# Designing an antibody Fv against a VapC family toxin

The target is a type II toxin-antitoxin system VapC family toxin from a Nitrososphaerota archaeon: MPYLLDASALLNIIISRGQKALDVVRGHFVLDLTSYEAGNTLWRLSVLQNKLTIEAVDSTLGVLTKLMEQTKEMNVRNMDLVSIMNVARNERTTFYDSAYIAAAKDRKLTLVTDDGRLSKAASKYVEVRGSAEL

The starting Fv, numbered sequentially along each chain: VH: EVQLVESGGGLVQPGGSLRLSCAASGFFIILNIIHWVRQAPGKGLEWVAYIQVSPGDTSYADSVKGRFTISADTSKNTAYLQMNSLRAEDTAVYYCARELLPISSDVTPPLDYWGQGTLVTVSS VL: DIQMTQSPSSLSASVGDRVTITCRASQSISNYLAWYQQKPGKAPKLLIYSASSLQSGVPSRFSGSRSGTDFTLTISSLQPEDFATYYCQQSYDEDVWTFGQGTKVEIK

Structure prediction before any mutation:
Amino acid sequence: MPYLLDASALLNIIISRGQKALDVVRGHFVLDLTSYEAGNTLWRLSVLQNKLTIEAVDSTLGVLTKLMEQTKEMNVRNMDLVSIMNVARNERTTFYDSAYIAAAKDRKLTLVTDDGRLSKAASKYVEVRGSAEL
Amino acid sequence: EVQLVESGGGLVQPGGSLRLSCAASGFFIILNIIHWVRQAPGKGLEWVAYIQVSPGDTSYADSVKGRFTISADTSKNTAYLQMNSLRAEDTAVYYCARELLPISSDVTPPLDYWGQGTLVTVSS
Amino acid sequence: DIQMTQSPSSLSASVGDRVTITCRASQSISNYLAWYQQKPGKAPKLLIYSASSLQSGVPSRFSGSRSGTDFTLTISSLQPEDFATYYCQQSYDEDVWTFGQGTKVEIK
Repeated sequence: MPYLLDASALLNIIISRGQKALDVVRGHFVLDLTSYEAGNTLWRLSVLQNKLTIEAVDSTLGVLTKLMEQTKEMNVRNMDLVSIMNVARNERTTFYDSAYIAAAKDRKLTLVTDDGRLSKAASKYVEVRGSAEL
Repeated sequence: EVQLVESGGGLVQPGGSLRLSCAASGFFIILNIIHWVRQAPGKGLEWVAYIQVSPGDTSYADSVKGRFTISADTSKNTAYLQMNSLRAEDTAVYYCARELLPISSDVTPPLDYWGQGTLVTVSS
Repeated sequence: DIQMTQSPSSLSASVGDRVTITCRASQSISNYLAWYQQKPGKAPKLLIYSASSLQSGVPSRFSGSRSGTDFTLTISSLQPEDFATYYCQQSYDEDVWTFGQGTKVEIK
């Protein structure tokens, strides 16, 4: 059964599983925005927080590129943007997070996320798992 | 698949030195935090040190500060604990353990995988 | 340093019993509390993190809870394989981690 993975799940799978991450993510869905979110997370950890070196970021991006090739991408432009905004209003969450909820709901997918706020909001609409459950 | 394997333990005289190794497989240490935790015979667990491999930040328990140095070699996917000026009270099984780097979420397991341990005996 | 005080130091119980182990922090540590199980001759194994979250692969008979600075590990129906020593551990202080002294659980 395919899942919808967010950036937190992808990054934690890379961190926890190393090269086996490819096998874990194969055939699952991501959004077009997922790579932007993952990149921004790595940028924040390295540039703003000094928790990762340039070498570590580049290494992680290399693995992420390979993981994304093994996933199926859903595009937000092909979704009902009004439906996404309705979720965002109801849950007082970001449009980004609401896109994951709406996409999972529309396709009847389990959402895999390690973000506590998204997990709490999404659980009202779809089944939610953490990346460690994969 | 995730494994941590300690080595380098043994018998050493007081004042001597040892270097312990923690070889990791199934994950990249550059993306993680490696801890050493020790357990004296018949006693409880005592945290010793960690290294956040990137960017190399370290911290040490007061009992070992100035005597022990934790380091990592990312090309070998291995962390090290250099132990100098050893004392009898340093006698213990030394474990290495993994803490996942907190990228997102409020919830990160503290020490989710541990090695088998290596025994260090300091006696004259 | 944050002191973690476990009680009891040891206990004996029968298979099927409900077992409760308590850990008290010397100050507020929010939910930065983990529980580990250690069987004789083996490395510790993570059971519970963030005070109440069950680690993957850990049987559902284990649970954790928090009330202020008091933390509880509960085994709802003790099994023969649960013979072990249990440790709590705080990670609230990012620079200095501390463990409780341990609780030995013996099966009658």

Every structure and outcome here is a computer prediction, with nothing measured at the bench.

## Design 1: heavy F27Y

Heavy Phe27 only grazes target Ile15, Ser16 and Gly18. What happens when it gains a hydroxyl?

Prediction: The change is damaging, so the starting Fv remains our reference for comparison. No reliable pose emerges, and such faint original contacts do not explain why.

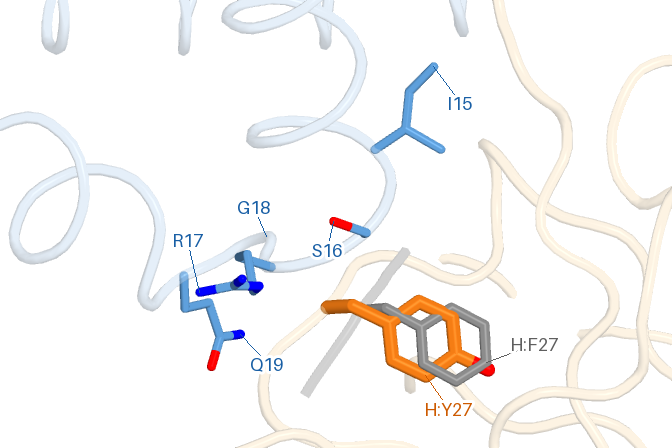
Heavy F27Y with target Ile15 through Gln19; the old side chain is gray, the new one orange and the target residues blue. Here and below, any dashes link polar atoms that lie close in one sampled model; a bond that most other predictions lack is treated as absent in the text.

## Design 2: heavy L31F

Heavy Leu31 rests against target Ile15 and Ala56. How does an aromatic ring fare there?

Prediction: Phenylalanine is damaging and is dropped. The pose becomes uncertain, perhaps because a rigid ring fits poorly between these helical residues.

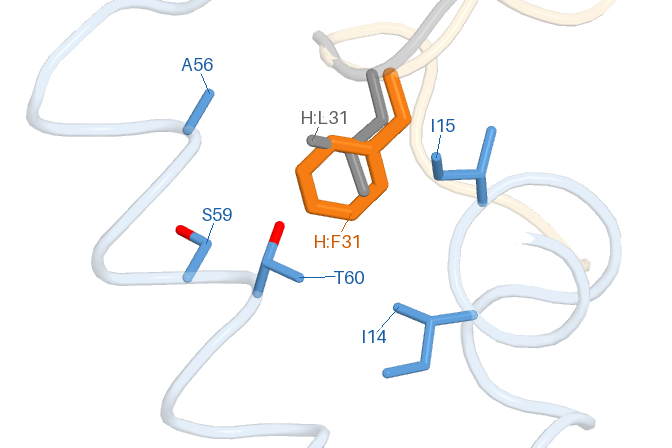
Heavy L31F with target Ile15, Ala56 and Thr60.

## Design 3: heavy F27T

Return to heavy Phe27, lightly touching target Ile15, Ser16 and Gly18. What about the smaller threonine?

Prediction: This too is damaging, and the reference stands. The complex is not reliably placed. Since both replacements add a hydroxyl, a fully nonpolar side chain may help shape this loop.

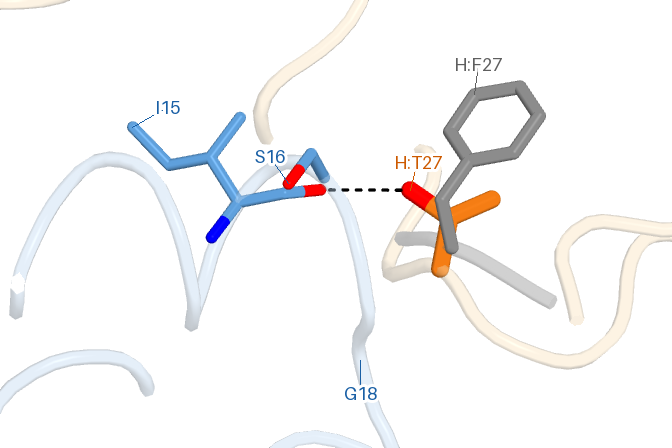
Heavy F27T with target Ile15, Ser16 and Gly18.

## Design 4: heavy G26L

Heavy Gly26 skims target Ser16, Arg17 and Gly18. What does adding a side chain do?

Prediction: Leucine is tolerated but offers no advantage, so glycine stays. It brushes target Arg17, Gly18 and Gln19, probably burying little surface, while heavy Leu31 loses its packing against target Ile15.

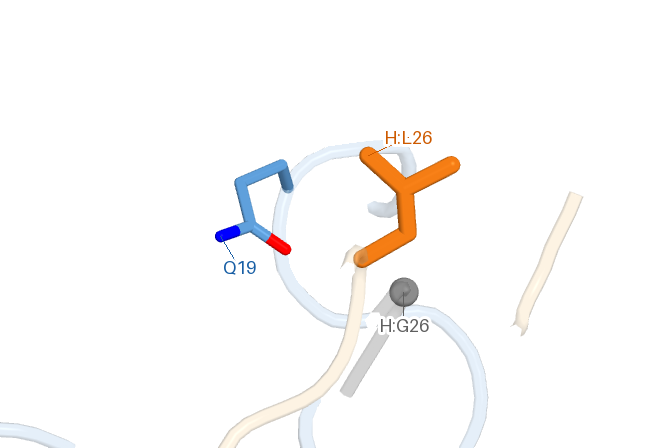
Heavy G26L with target Gln19.

## Design 5: heavy S54V and P102E

Heavy Ser54 hydrogen-bonds to the backbone and side chain of target Thr53, while heavy Pro102 has no lasting contact. What follows from replacing both?

Prediction: The pair is damaging and is set aside. No dependable pose results. Valine lacks serine's bonding hydroxyl, a plausible cause, though losing proline could also loosen CDR-H3.

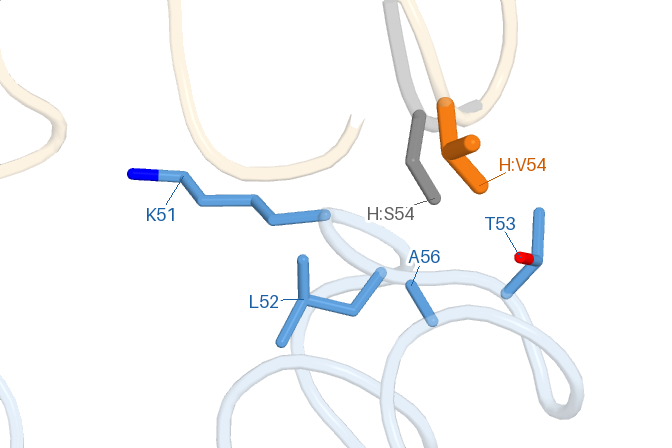
Heavy S54V, overlaid on the earlier pose, with target Lys51, Leu52 and Thr53.

## Design 6: heavy I33Y and D106E

Neither heavy Ile33 nor heavy Asp106 touches the target consistently. Does changing them matter?

Prediction: Together they are advantageous, giving a new reference. Heavy Tyr33 still lacks a steady contact, but heavy Glu106 hydrogen-bonds to the backbone of target Gly116, despite the like charge of target Asp115 nearby. Heavy Leu101 gains packing against target Ile15, while heavy Ile103 trades that residue for target Ser8 and Asn12. Glutamate's longer reach may help, although neither change is tested alone.

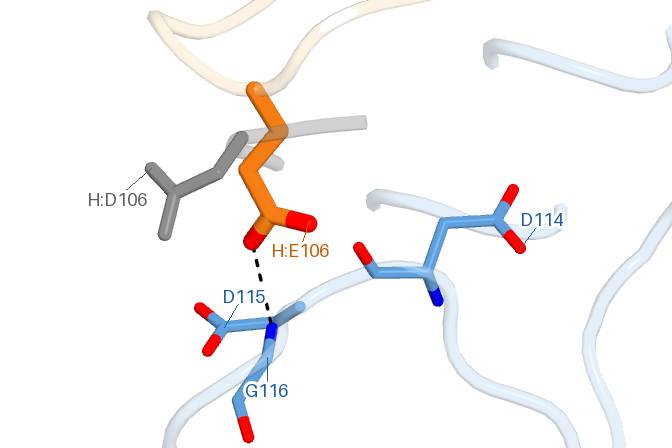
Heavy D106E with target Asp114, Asp115 and Gly116.

## Design 7: heavy L31F and L101W

Heavy Leu31 meets target Ile15, and heavy Leu101 meets target Ile15 and Leu52. How do two aromatics compare?

Prediction: They are severely damaging, and both leucines stay. The pose is unreliable, possibly through crowding. Heavy L31F is damaging alone in Design 2, but tryptophan's share is unknown.

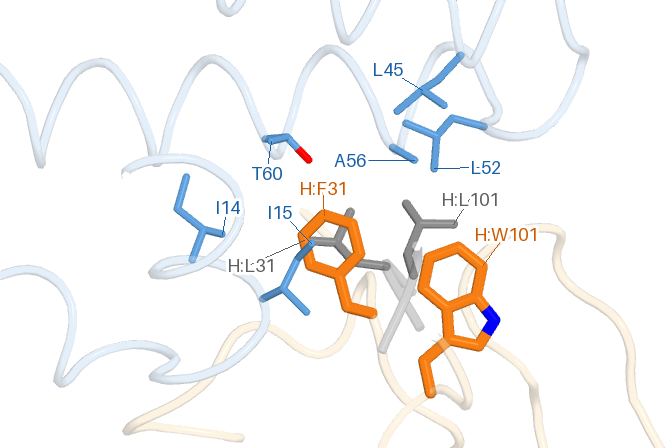
Heavy L31F and L101W with target Ile15, Leu52 and Ala56.

## Design 8: heavy L100I and I103G

Heavy Leu100 lies against target Ile15 and Ser16. Heavy Ile103 nestles among target Ser8, Leu11, Asn12 and Leu45, its backbone hydrogen-bonded to target Arg44. What if we reshape one side chain and remove the other?

Prediction: The result is very damaging, and neither change is kept. No convincing pose appears. Glycine probably leaves a cavity, though the new isoleucine may contribute.

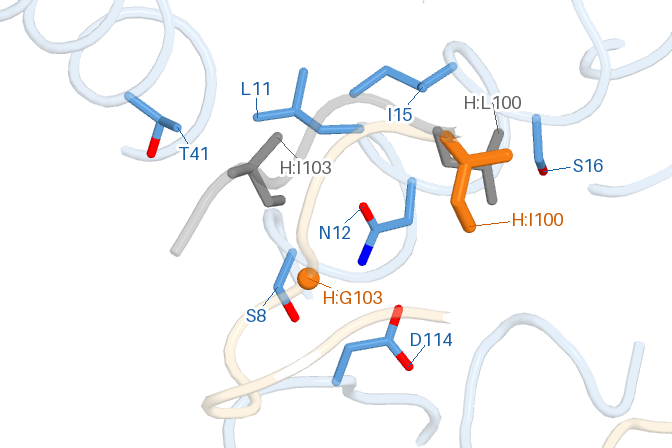
Heavy L100I and I103G, overlaid on the earlier pose, with target Ser8, Leu11, Asn12, Ile15 and Ser16.

## Design 9: heavy R98Q

Heavy Arg98 presses against target Ser16 and hydrogen-bonds to its backbone. Can glutamine do that job?

Prediction: This single change is severely damaging, so arginine remains. The pose is in doubt, suggesting that arginine's reach or charge supports the contact or the loop behind it.

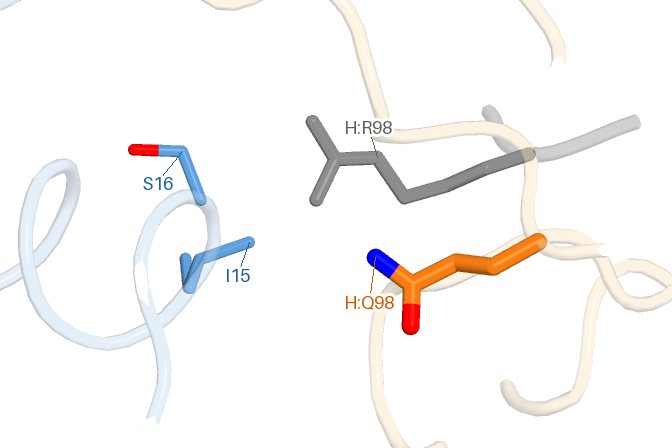
Heavy R98Q with target Ile15 and Ser16.

## Design 10: heavy I30E and light S56M

Heavy Ile30 leans on target Glu55 and Ala56, and light Ser56 hydrogen-bonds to the backbone of target Ala132. What comes of changing both chains?

Prediction: Strongly damaging, the pair is discarded. There is no trustworthy pose. Glutamate may repel target Glu55, and methionine lacks serine's hydroxyl; either could matter.

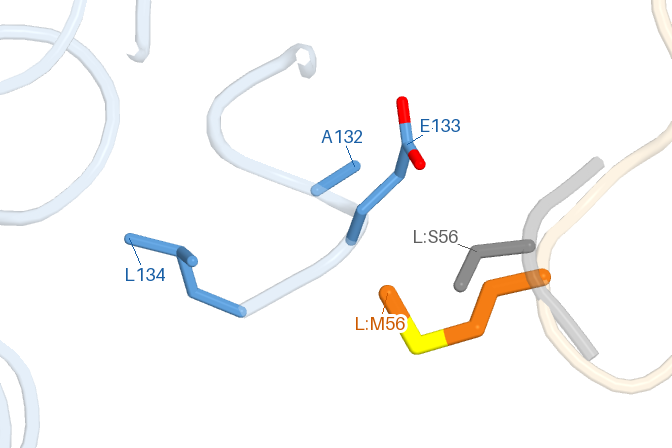
Light S56M, overlaid on the earlier pose, with target Ala132, Glu133 and Leu134.

## Design 11: heavy F28S and Q52D

Heavy Phe28 covers target Gly18, Gln19 and Val63, while heavy Gln52 hydrogen-bonds to the backbone of target Lys51. How do shorter, polar residues fare?

Prediction: The combination is very damaging, leaving the reference unchanged. Placement becomes uncertain. Lost aromatic packing is one possible cause, and aspartate's inability to donate a hydrogen bond is another.

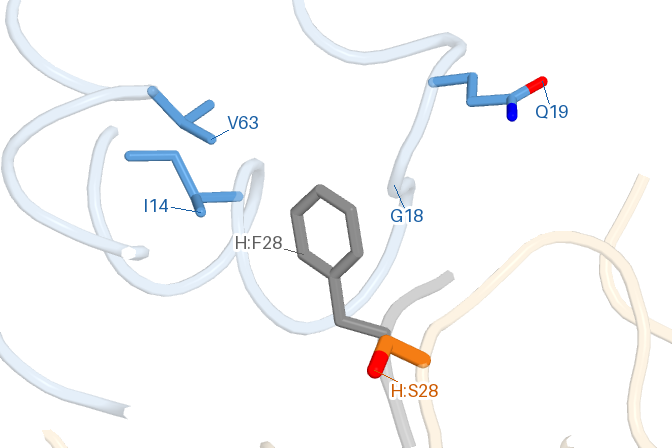
Heavy F28S with target Gly18, Gln19 and Val63.

## Design 12: heavy I103Y

Recall heavy Ile103, packed among target Ser8, Leu11, Asn12 and Leu45 and backbone-bonded to target Arg44. Does tyrosine suit this site?

Prediction: Tyrosine is severely damaging and is not retained. No reliable pose forms, probably because the ring is too large for this space between helices.

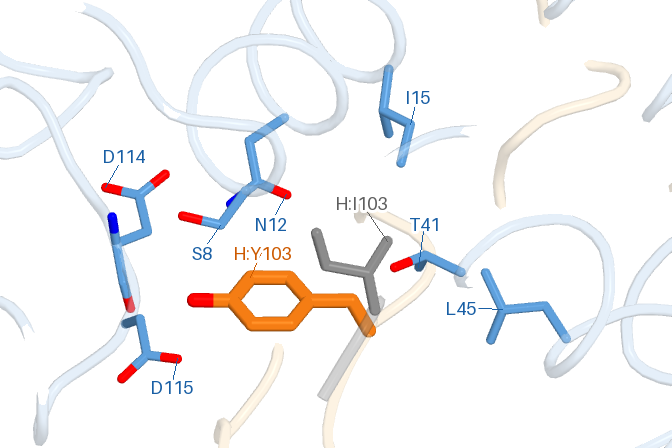
Heavy I103Y, overlaid on the earlier pose, with target Ser8, Asn12 and Leu45.

## Design 13: heavy P55V

Heavy Pro55 just reaches target Asn50, Lys51 and Thr53. What does valine do in its place?

Prediction: Valine is highly advantageous and enters the reference. It packs against target Lys51 and Leu52, and heavy Ser54 now also meets target Leu52. A branched side chain and a freer backbone may let CDR-H2 settle against this target loop.

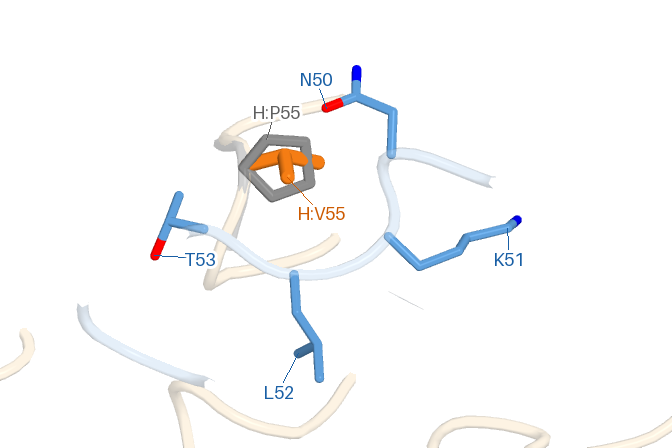
Heavy P55V with target Asn50 through Thr53.

## Design 14: heavy I29M and Q52L

Heavy Ile29 has no persistent contact, whereas heavy Gln52 hydrogen-bonds to the backbone of target Lys51. What happens with methionine and leucine?

Prediction: The pair is advantageous, and both are carried forward. Heavy Met29 makes no steady contact, while heavy Leu52 packs against target Lys51. Lysine's hydrocarbon stem may suit a nonpolar neighbor, but an indirect effect of methionine remains possible.

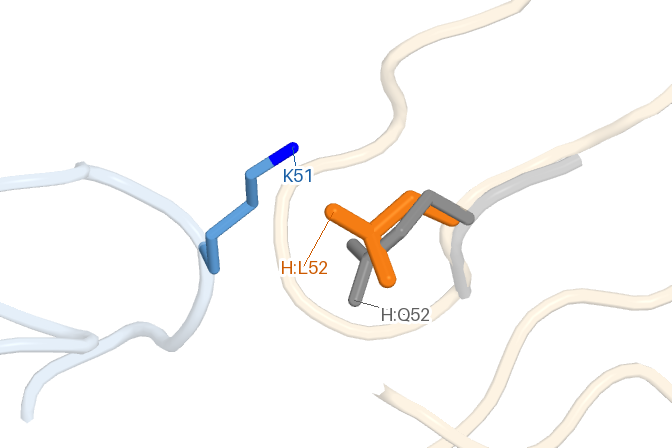
Heavy Q52L with target Lys51.

## Design 15: heavy V55N and R98Y

Heavy Val55 sits against target Lys51 and Leu52, and heavy Arg98 holds target Ser16. How do asparagine and tyrosine compare?

Prediction: Together they are strongly damaging, so the reference holds. The pose is unresolved. Asparagine may spoil nonpolar packing and tyrosine may forfeit arginine's hydrogen bond, but their effects cannot be separated.

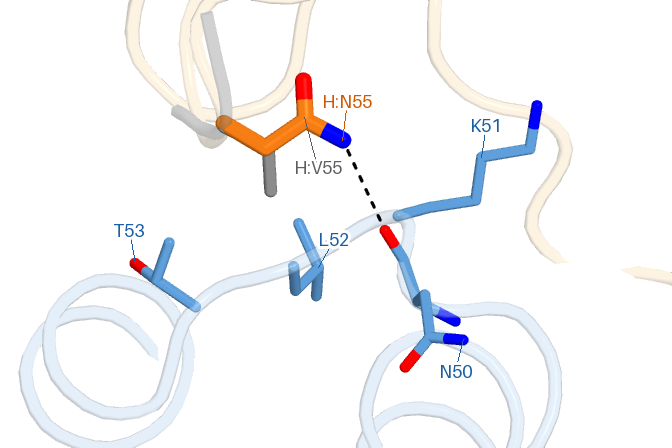
Heavy V55N with target Asn50 through Thr53.

## Design 16: heavy R98K and I103V

Heavy Arg98 still engages target Ser16, and heavy Ile103 contacts target Ser8, Leu11, Asn12, Arg44 and Leu45. Can close chemical relatives substitute?

Prediction: Even this pair is severely damaging and is dropped. No dependable pose remains. Charge and hydrophobicity are preserved, so exact shape probably matters at one or both positions.

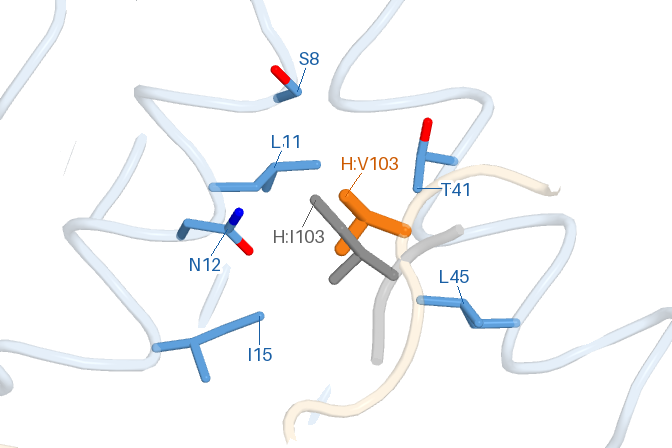
Heavy I103V with target Ser8, Leu11, Asn12 and Leu45.

## Design 17: heavy P102H and light S56N

Heavy Pro102 grazes target Leu45, and light Ser56 now only brushes target Ala132. What do histidine and asparagine bring?

Prediction: They are tolerated, leaving the design about level with the reference, and are not adopted. Heavy His102 still grazes target Leu45, and light Asn56 hydrogen-bonds to the backbone of target Ala132. Heavy Leu101 regains packing against target Ile15, lost in Design 14, but heavy Ile103 loses its bond to target Arg44. Gains and losses may cancel.

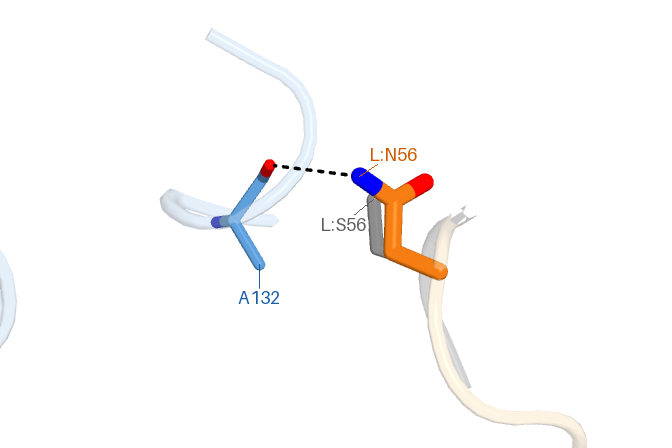
Light S56N with target Ala132.

## What this target wants

The best design overall is Design 14, predicted to be far better than the start. It carries heavy I29M, I33Y, Q52L, P55V and D106E, and its interface is confidently modelled.

Its sequence: VH: EVQLVESGGGLVQPGGSLRLSCAASGFFMILNYIHWVRQAPGKGLEWVAYILVSVGDTSYADSVKGRFTISADTSKNTAYLQMNSLRAEDTAVYYCARELLPISSEVTPPLDYWGQGTLVTVSS VL: DIQMTQSPSSLSASVGDRVTITCRASQSISNYLAWYQQKPGKAPKLLIYSASSLQSGVPSRFSGSRSGTDFTLTISSLQPEDFATYYCQQSYDEDVWTFGQGTKVEIK

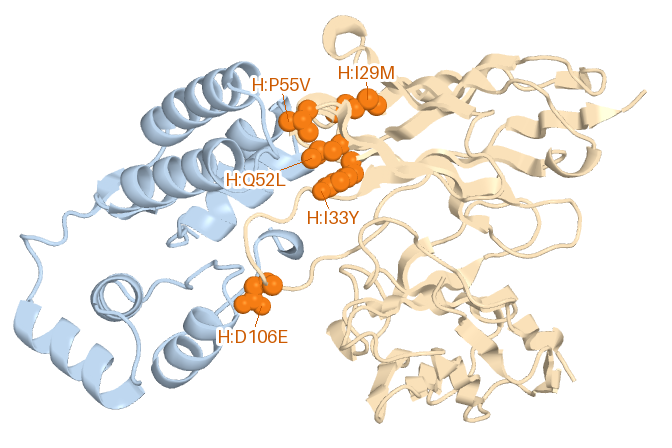
The final complex, with the target pale blue, the binder pale orange and side chains differing from the start as orange spheres.

Against the target's helices, the predictions favor keeping heavy Arg98 for its bond to target Ser16, heavy Ile103 for its aliphatic fit, and heavy Leu31 against target Ile15. Nonpolar heavy Phe28, Ile30, Leu100 and Leu101 add packing, though each is changed only in a pair. Heavy Asn32, never varied, hydrogen-bonds to the backbone of target Ile15.

Along the target loop from Lys51 to Thr53, they favor nonpolar heavy Val55, the clearest single gain, beside the hydroxyl of heavy Ser54. Paired changes also support heavy Leu52 and Tyr33, the latter hydrogen-bonding to target Lys51 in the final model, and heavy Glu106, which reaches target Gly116.

The predictions argue against aromatics at heavy 31 and 103, replacing heavy Arg98, or making the packing residues polar. They also favor leaving heavy Phe27 alone, since even a residue with little target contact can matter.